A nanobody against ribose-5-phosphate isomerase A

Target, ribose-5-phosphate isomerase A from the Terrabacteria group: MELKRVAGEKAAEYIKDGMILGLGTGSTSYHMIKKVGELVQNGMNLKAIATSRSTENLAKELHIPLVEIDEVDRIDLCIDGVDEIDKNFNAIKGGGGALFREKIVANLANEVIWIMDDSKLVDSIGAFPLPIEVLPYGYTQVIKKLETYSLNPKLRRKGDNIYITNNGNYIVDLHIGKPIDIIDVSEKVNGIIGALETGLFINMCKYIIVGTNNGAEVIENKIN

Starting nanobody: QVQLVETGGGLVQAGGSLRLSCVASGGTSRIRRMGWFRQAPGKERDFVAGIVLGWGLIYYQDSVKGRFTISRDNAKNTVYLQMNSLKPEDTAVYYCKANAPESDSSPSEYEVWGRGTLVTVSS

Folding the sequences together gives this model.
Amino acid sequence: MELKRVAGEKAAEYIKDGMILGLGTGSTSYHMIKKVGELVQNGMNLKAIATSRSTENLAKELHIPLVEIDEVDRIDLCIDGVDEIDKNFNAIKGGGGALFREKIVANLANEVIWIMDDSKLVDSIGAFPLPIEVLPYGYTQVIKKLETYSLNPKLRRKGDNIYITNNGNYIVDLHIGKPIDIIDVSEKVNGIIGALETGLFINMCKYIIVGTNNGAEVIENKIN
Amino acid sequence: QVQLVETGGGLVQAGGSLRLSCVASGGTSRIRRMGWFRQAPGKERDFVAGIVLGWGLIYYQDSVKGRFTISRDNAKNTVYLQMNSLKPEDTAVYYCKANAPESDSSPSEYEVWGRGTLVTVSS
């Protein structure tokens, strides 16, 4: 908790007056969003786009000015969390169910910062299940196809009910459990009608900010 | 399960050096992070130094920067703490900690601690 707070608050230092922000989802993003609320209360001029209903609700509580993604010409900075990240800055996201909106926002942003505690830094991504957002119509057929690829698909549930994303879709988690062959998995999943988007966020960030026991460490992405 | 054994503690004069070793065994290829903590008499256990093994990210408590160096021998799953310019306030029991996933397919982690090694710095 302390490590997530340290990362989130450090990321808020990159916010400048007049920006349109993409606000991430999840427990690390929570701390960043709390700090954005303080900046607004202290007079900073900014607008924000939420990546989820939960982020939208928190931003409203903190009086952060929200706009819709279809109403803007740009996103200056996206700040969001990850579930795993490797040394090539390839990340898994979507453990919180918001991967599709998170990817849309991150893809449109001029700069992306991933925030995390140091438990998210791995040698190879793949131990964390890879979420796939799936259209409910025909979802059992998508699962069957993923099984033929030996990707160990499991339908995400919330209690006894099927988990439903903010877009009205389902999530199938791929319990690969070993280093992901990013090209191979992407080609297989992209070839499945009804599989809408994956939790693979490939080399999208400019910086990562890692909460450690000795404060925040900022690491610039110099790959490519 | 991962097990940790610290060695290298002892009595040393102020200004001296010690090298602590922490040898990990039992499923060690899965260890993601290792670090050193210390507990002085009557105080809580405090962070000293840490390393994220795959990334090689290293970080130190401010009071030991420039004096202590953490390093790793990947082949032996051993983490070292080289302690130079030791001061009486460095006197503590030094503990090794490791974080590892619960299984190859689990994002959940567990932590494990060594039994500790006493370092006494006399003035």

Residues are numbered sequentially along each chain, without an antibody numbering scheme. All structures and binding effects described here were computed, and none was measured in an experiment.

The site spanned strands, loops and a helical stretch of the target. In the starting model, the nanobody's W55, in CDR2, lay against the target's I85, D86, K87, F89, L121, V122, I208 and I219 and hydrogen-bonded to the V122 backbone. Beside it, the binder's V52 met the target's L121, and the backbone of G54 bonded to the target's K87 and D123. From CDR1, R32 formed a salt bridge with the target's E84, while R33 formed one with the helical D118 and touched S119. The binder's F47, Y59 and Y60 lined the target loop from T212 to N214, and P107 in CDR3 rested on the target's F128 and P129. Each trial was made on the best design up to that point, called the working design, and was compared with it.

The first trial was Y59F, and the variant was predicted to bind about as well as the starting design. This CDR2 tyrosine had hydrogen-bonded to the target's D118 and touched T212 and N213. Phenylalanine, which lacks the hydroxyl, kept only the T212 contact, and the binder's L57 took over from W55 against the target's I219. The bond to D118 therefore seemed to be worth little, perhaps because water can satisfy the same groups. The change was not kept.

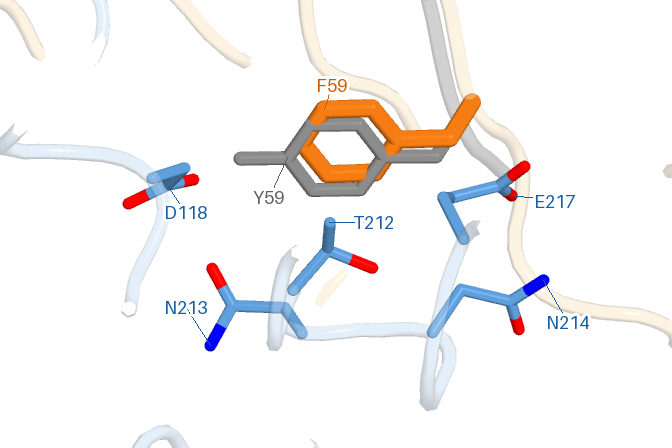
Y59F near the target's D118, T212, N213, N214 and E217, with the old side chain in gray, the new one in orange and target residues in blue. Throughout, dashed lines are the polar contacts of just the one model drawn; the text goes by what most predictions agree on, which may be fewer bonds.

With R32E on the binder, predicted binding went up. The CDR1 arginine had paired with the target's E84 and leaned on V122, whereas glutamate formed a salt bridge with K178 on a target loop. The binder's D104 also came against K178 and made a backbone-to-backbone hydrogen bond with it, L57 reached the target's I219, and Y59 left N213. Reversing the charge thus exchanged one salt bridge for another, and the gain plausibly came from CDR1 and CDR3 holding the same lysine together. R32E became part of the working design.

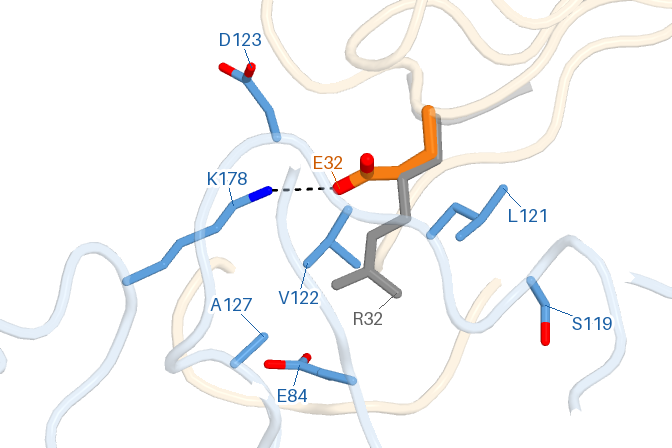
R32E with the target's E84, S119, L121, V122, D123, A127 and K178.

For P107E, the model expected binding to fall. Proline at this CDR3 position lay against the target's F128, and so did glutamate. The contacts did not explain the loss, but a carboxylate is a poor partner for an aromatic face, and removing proline frees the loop backbone. Proline stayed.

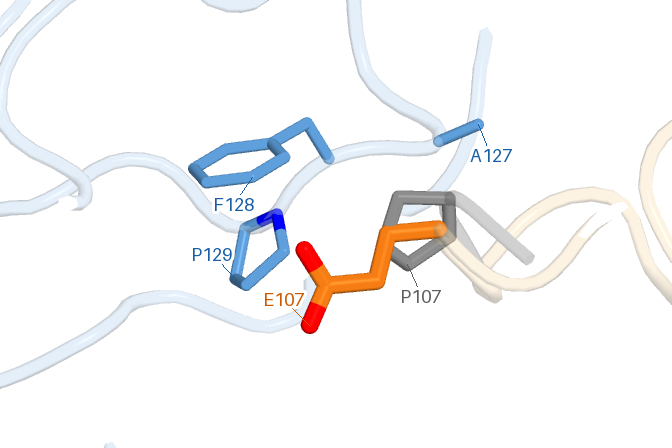
P107E beside the target's A127, F128 and P129.

The model estimated that P107F diminished binding. Phenylalanine kept the contact with the target's F128 and extended to P129, but the binder's D104 no longer lay against K178. Since a hydrophobic replacement fared poorly as well as a charged one, proline's likelier contribution was to hold CDR3 in shape. The change was dropped.

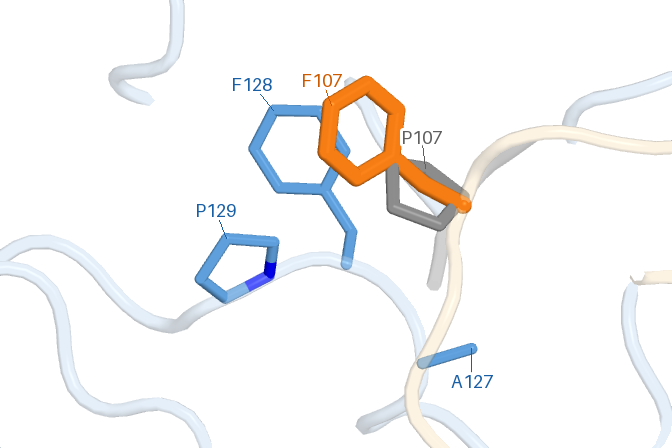
P107F beside the target's A127, F128 and P129.

According to the structural model, G54S left binding about where it was. The CDR2 glycine had made a backbone hydrogen bond to the target's K87. Serine gave this up and touched D123 instead, which looked like an even trade. The position had room for a small side chain, but the working design kept glycine.

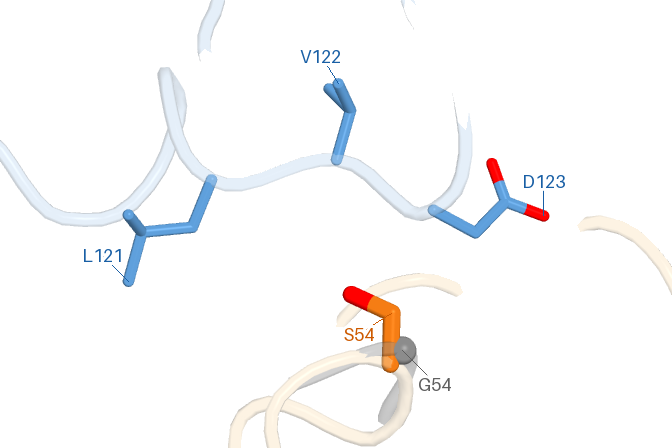
G54S next to the target's L121, V122 and D123.

The V52N/P107F variant was predicted to bind far more weakly than the working design. In CDR2, valine had rested on the target's L121; asparagine kept that contact and added hydrogen bonds to the backbones of D118 and L121. F107 touched the target's F128, as proline had, and W55 gained a bond to the I85 backbone and contact with V122. However, the binder lost the salt bridge from E32 to K178, the backbone bond from D104 to K178 and the bond from Y59 to D118. The new bonds apparently could not pay for those losses. P107F alone had cost less, which suggested that V52N added to the damage, though it was never tried by itself. Neither change was kept.

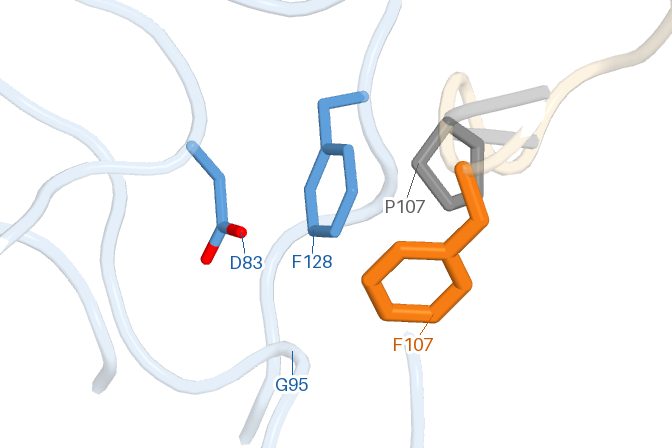
P107F with the target's D83, G95 and F128, the old binder laid onto the new pose.

With S106Y on the binder, predicted binding went down. This CDR3 serine only grazed the target's A127, and the much larger tyrosine did no more. The contacts offered no reason for the decline, although the ring may have been awkward for the loop to accommodate. Serine was retained.

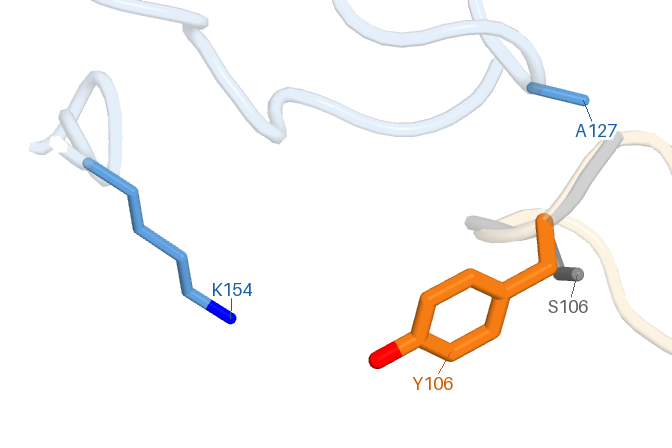
S106Y with the target's A127 and K154.

For S105T, the model expected binding to hold roughly steady. Both serine and threonine at this CDR3 position made only glancing contact with the target's A127 and G177. The extra methyl group seemed to find nothing to fill or disturb, and the working design stayed as it was.

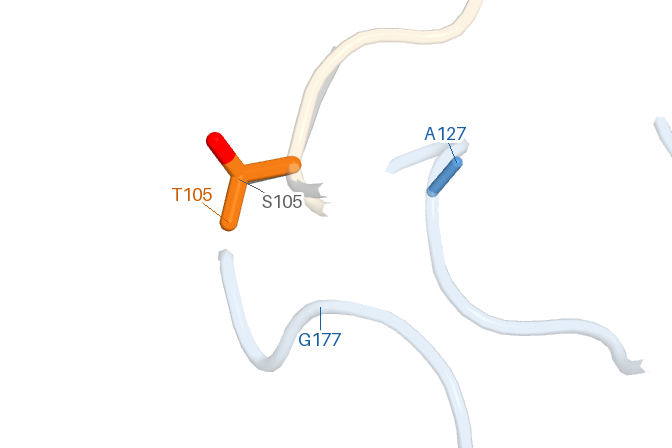
S105T near the target's A127 and G177.

The model estimated that S106I reduced binding. Isoleucine, like serine, merely brushed the target's A127, and although the binder's P107 gained contact with A127, this brought no net benefit. Together with the tyrosine result, this suggested that the position preferred a small polar residue to a bulky one. The change was set aside.

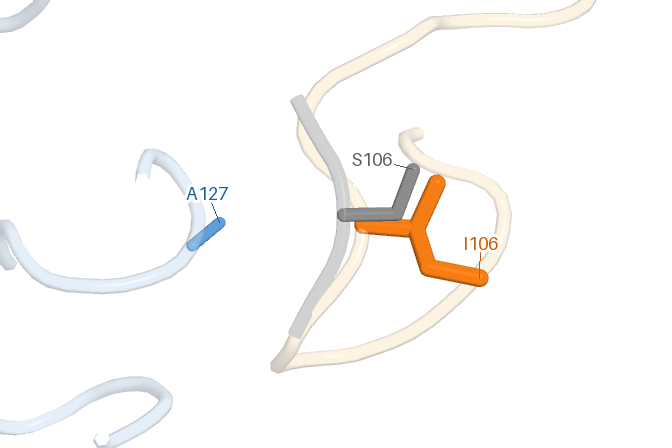
S106I beside the target's A127.

According to the structural model, R33K decreased binding. The CDR1 arginine had both formed a salt bridge with the target's D118 and lain against D118 and S119. Lysine preserved the bridge but lost the close fit. Positive charge alone was apparently not enough, and the broad, flat guanidinium group probably covered this helical stretch better. Arginine stayed.

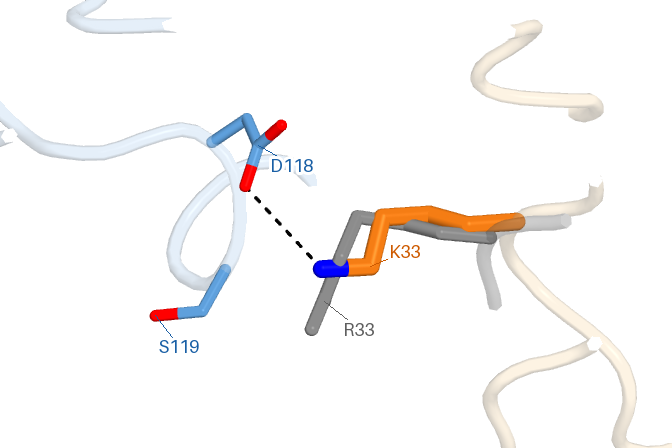
R33K at the target's D118 and S119.

The S103I variant was predicted to bind far more weakly than the working design. Serine at this CDR3 position had scarcely reached the target's A127, and with isoleucine the model could not place the nanobody reliably. So slight a contact could not account for so large a loss. A branched, hydrophobic residue may have disturbed the loop immediately before D104, which held the target's K178. The change was discarded.

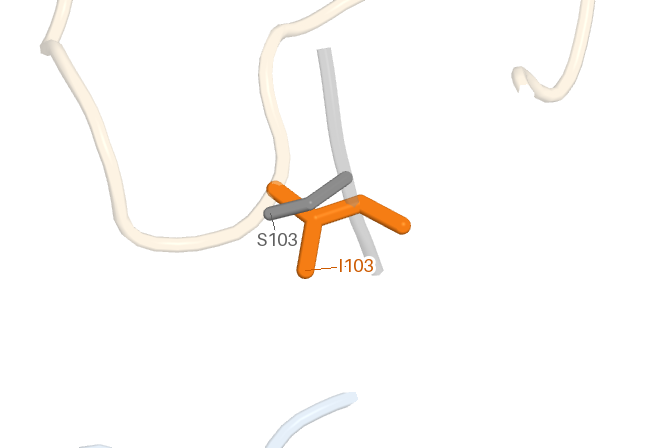
S103I, with no target residue close enough to be drawn.

With L57F/S106M on the binder, predicted binding dropped sharply. L57 in CDR2 had rested on the target's I219, and S106 had lightly touched A127. The variant had no dependable modelled arrangement from which to read new contacts. Methionine resembled the other large residues at position 106 in adding bulk, and phenylalanine may have crowded the strand carrying I219, but the two effects could not be separated. Both changes were dropped.

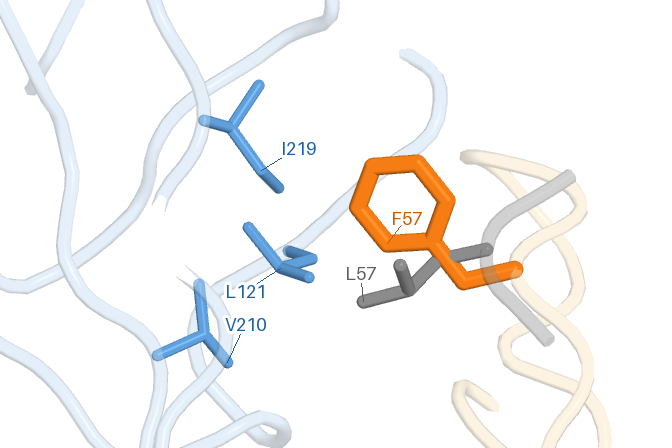
L57F near the target's L121, V210 and I219.

For W55M, the model expected binding to fall steeply. In the working design, tryptophan sat among the target's I85, D86, K87, F89, L121, I208 and I219 and hydrogen-bonded to the V122 backbone. With methionine, the model no longer settled on a trustworthy complex. Methionine is hydrophobic but has neither the broad rigid ring nor its NH donor, so W55 appeared to anchor the nanobody through shape and hydrogen bonding together. It was retained.

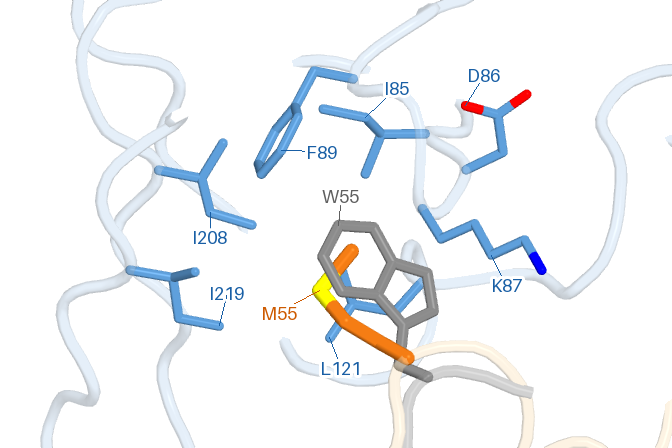
W55M among the target's I85, D86, K87, F89, L121, I208 and I219.

The model estimated that G54E/D104Y weakened binding. Glutamate at position 54 lost glycine's backbone bond to the target's K87 and lay against K87 and D123. Tyrosine at position 104 kept both the backbone bond and the contact that aspartate had made with the target's K178. Placing an acid beside D123 could have been costly, as could removing one beside K178, but neither change was tried alone. The pair was not kept.

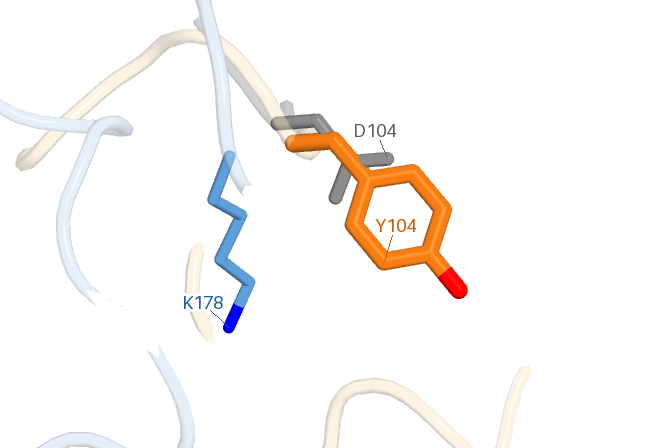
D104Y beside the target's K178.

According to the structural model, Y59I increased binding. Tyrosine had bonded to the target's D118 and touched T212. Isoleucine gave up the bond, kept T212 and added contacts with N214 and the strand residue E217. Y59F had already suggested that the hydroxyl was dispensable, and this result implied that a shorter, branched side chain fitted here better than either aromatic ring. Y59I joined R32E in the working design.

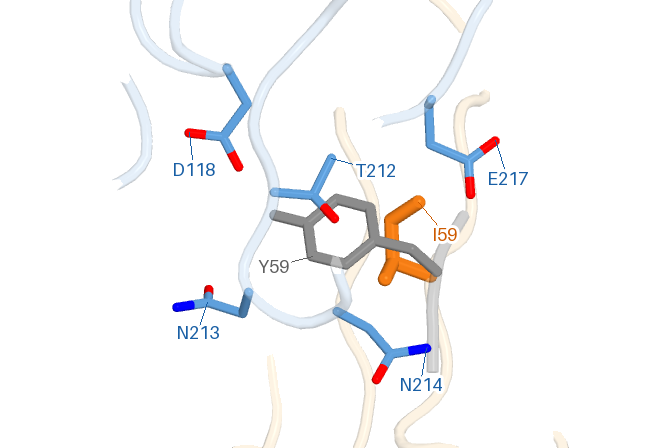
Y59I with the target's D118, T212, N213, N214 and E217.

The P107L variant was predicted to bind more weakly than the working design. Proline by then touched both F128 and P129 on the target, and leucine did the same, but the binder's D104 lost its backbone bond to K178. Acidic, aromatic and aliphatic replacements had all fallen short while still reaching F128, which supported the idea that proline mattered for the shape of CDR3. It stayed in place.

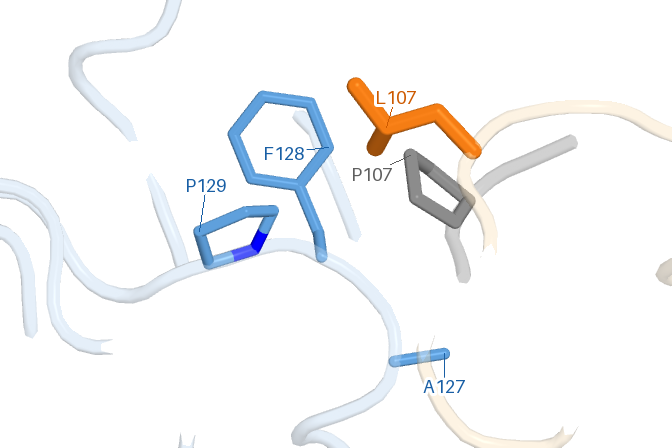
P107L beside the target's A127, F128 and P129.

With G54S/P101A on the binder, predicted binding went up. Serine exchanged glycine's backbone bond to the target's K87 for a hydrogen bond to the L121 backbone and contacts with V122 and D123. In CDR3, P101 had only skimmed the target's K178, and alanine made no steady contact, while P107 moved off the target's P129. G54S alone had been neutral, but that was before Y59I, and P101A was never tried alone, so the gain could be credited only to the pair. Both changes entered the working design.

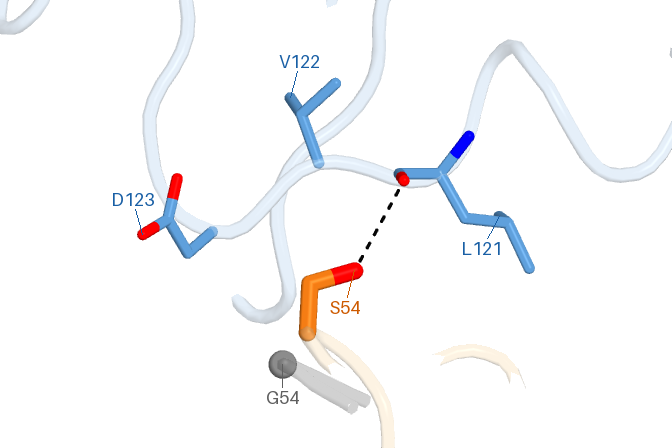
G54S next to the target's L121, V122 and D123.

The best design overall carried R32E/G54S/Y59I/P101A. It was predicted to bind far better than the starting nanobody, and its interface was modelled with confidence. That model also showed the framework residue D62 hydrogen-bonding to the target's N214, and S106 making a backbone-to-backbone bond with the target's A127.

Final nanobody: QVQLVETGGGLVQAGGSLRLSCVASGGTSRIERMGWFRQAPGKERDFVAGIVLSWGLIIYQDSVKGRFTISRDNAKNTVYLQMNSLKPEDTAVYYCKANAAESDSSPSEYEVWGRGTLVTVSS

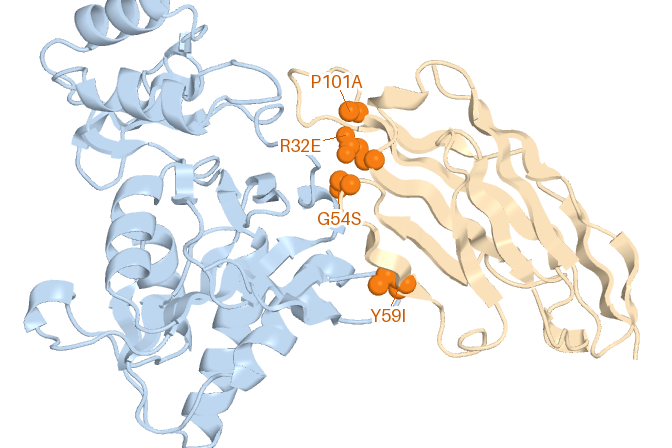
The whole final complex, with the target in pale blue, the binder in pale orange and the side chains that differ from the start as orange spheres.

For this target, the predictions favored a tryptophan at binder position 55, set into the largely hydrophobic patch around the target's I85, F89, L121, I208 and I219 and bonded to the nearby backbone. In CDR1 they favored glutamate at 32 facing the target's K178 and arginine at 33 against D118 and S119. Position 59 did best with a branched aliphatic side chain against the target's T212, N214 and E217. A small residue suited 54, with serine coming out ahead only alongside alanine at 101. The framework residues F47, Y60 and D62 met the target's N213 and N214 but were not varied.

In CDR3, the predictions favored keeping proline at 107 against the target's F128, small polar residues at 103, 105 and 106, and the backbone bond from 104 to the target's K178. They argued against methionine at 55, lysine at 33, bulky residues at 103 or 106, and any of the replacements tried at 107, and, less certainly because they came only in pairs, against V52N, G54E, L57F and D104Y. Added contacts did not make up for a loosened hold on K178 in any variant that showed both.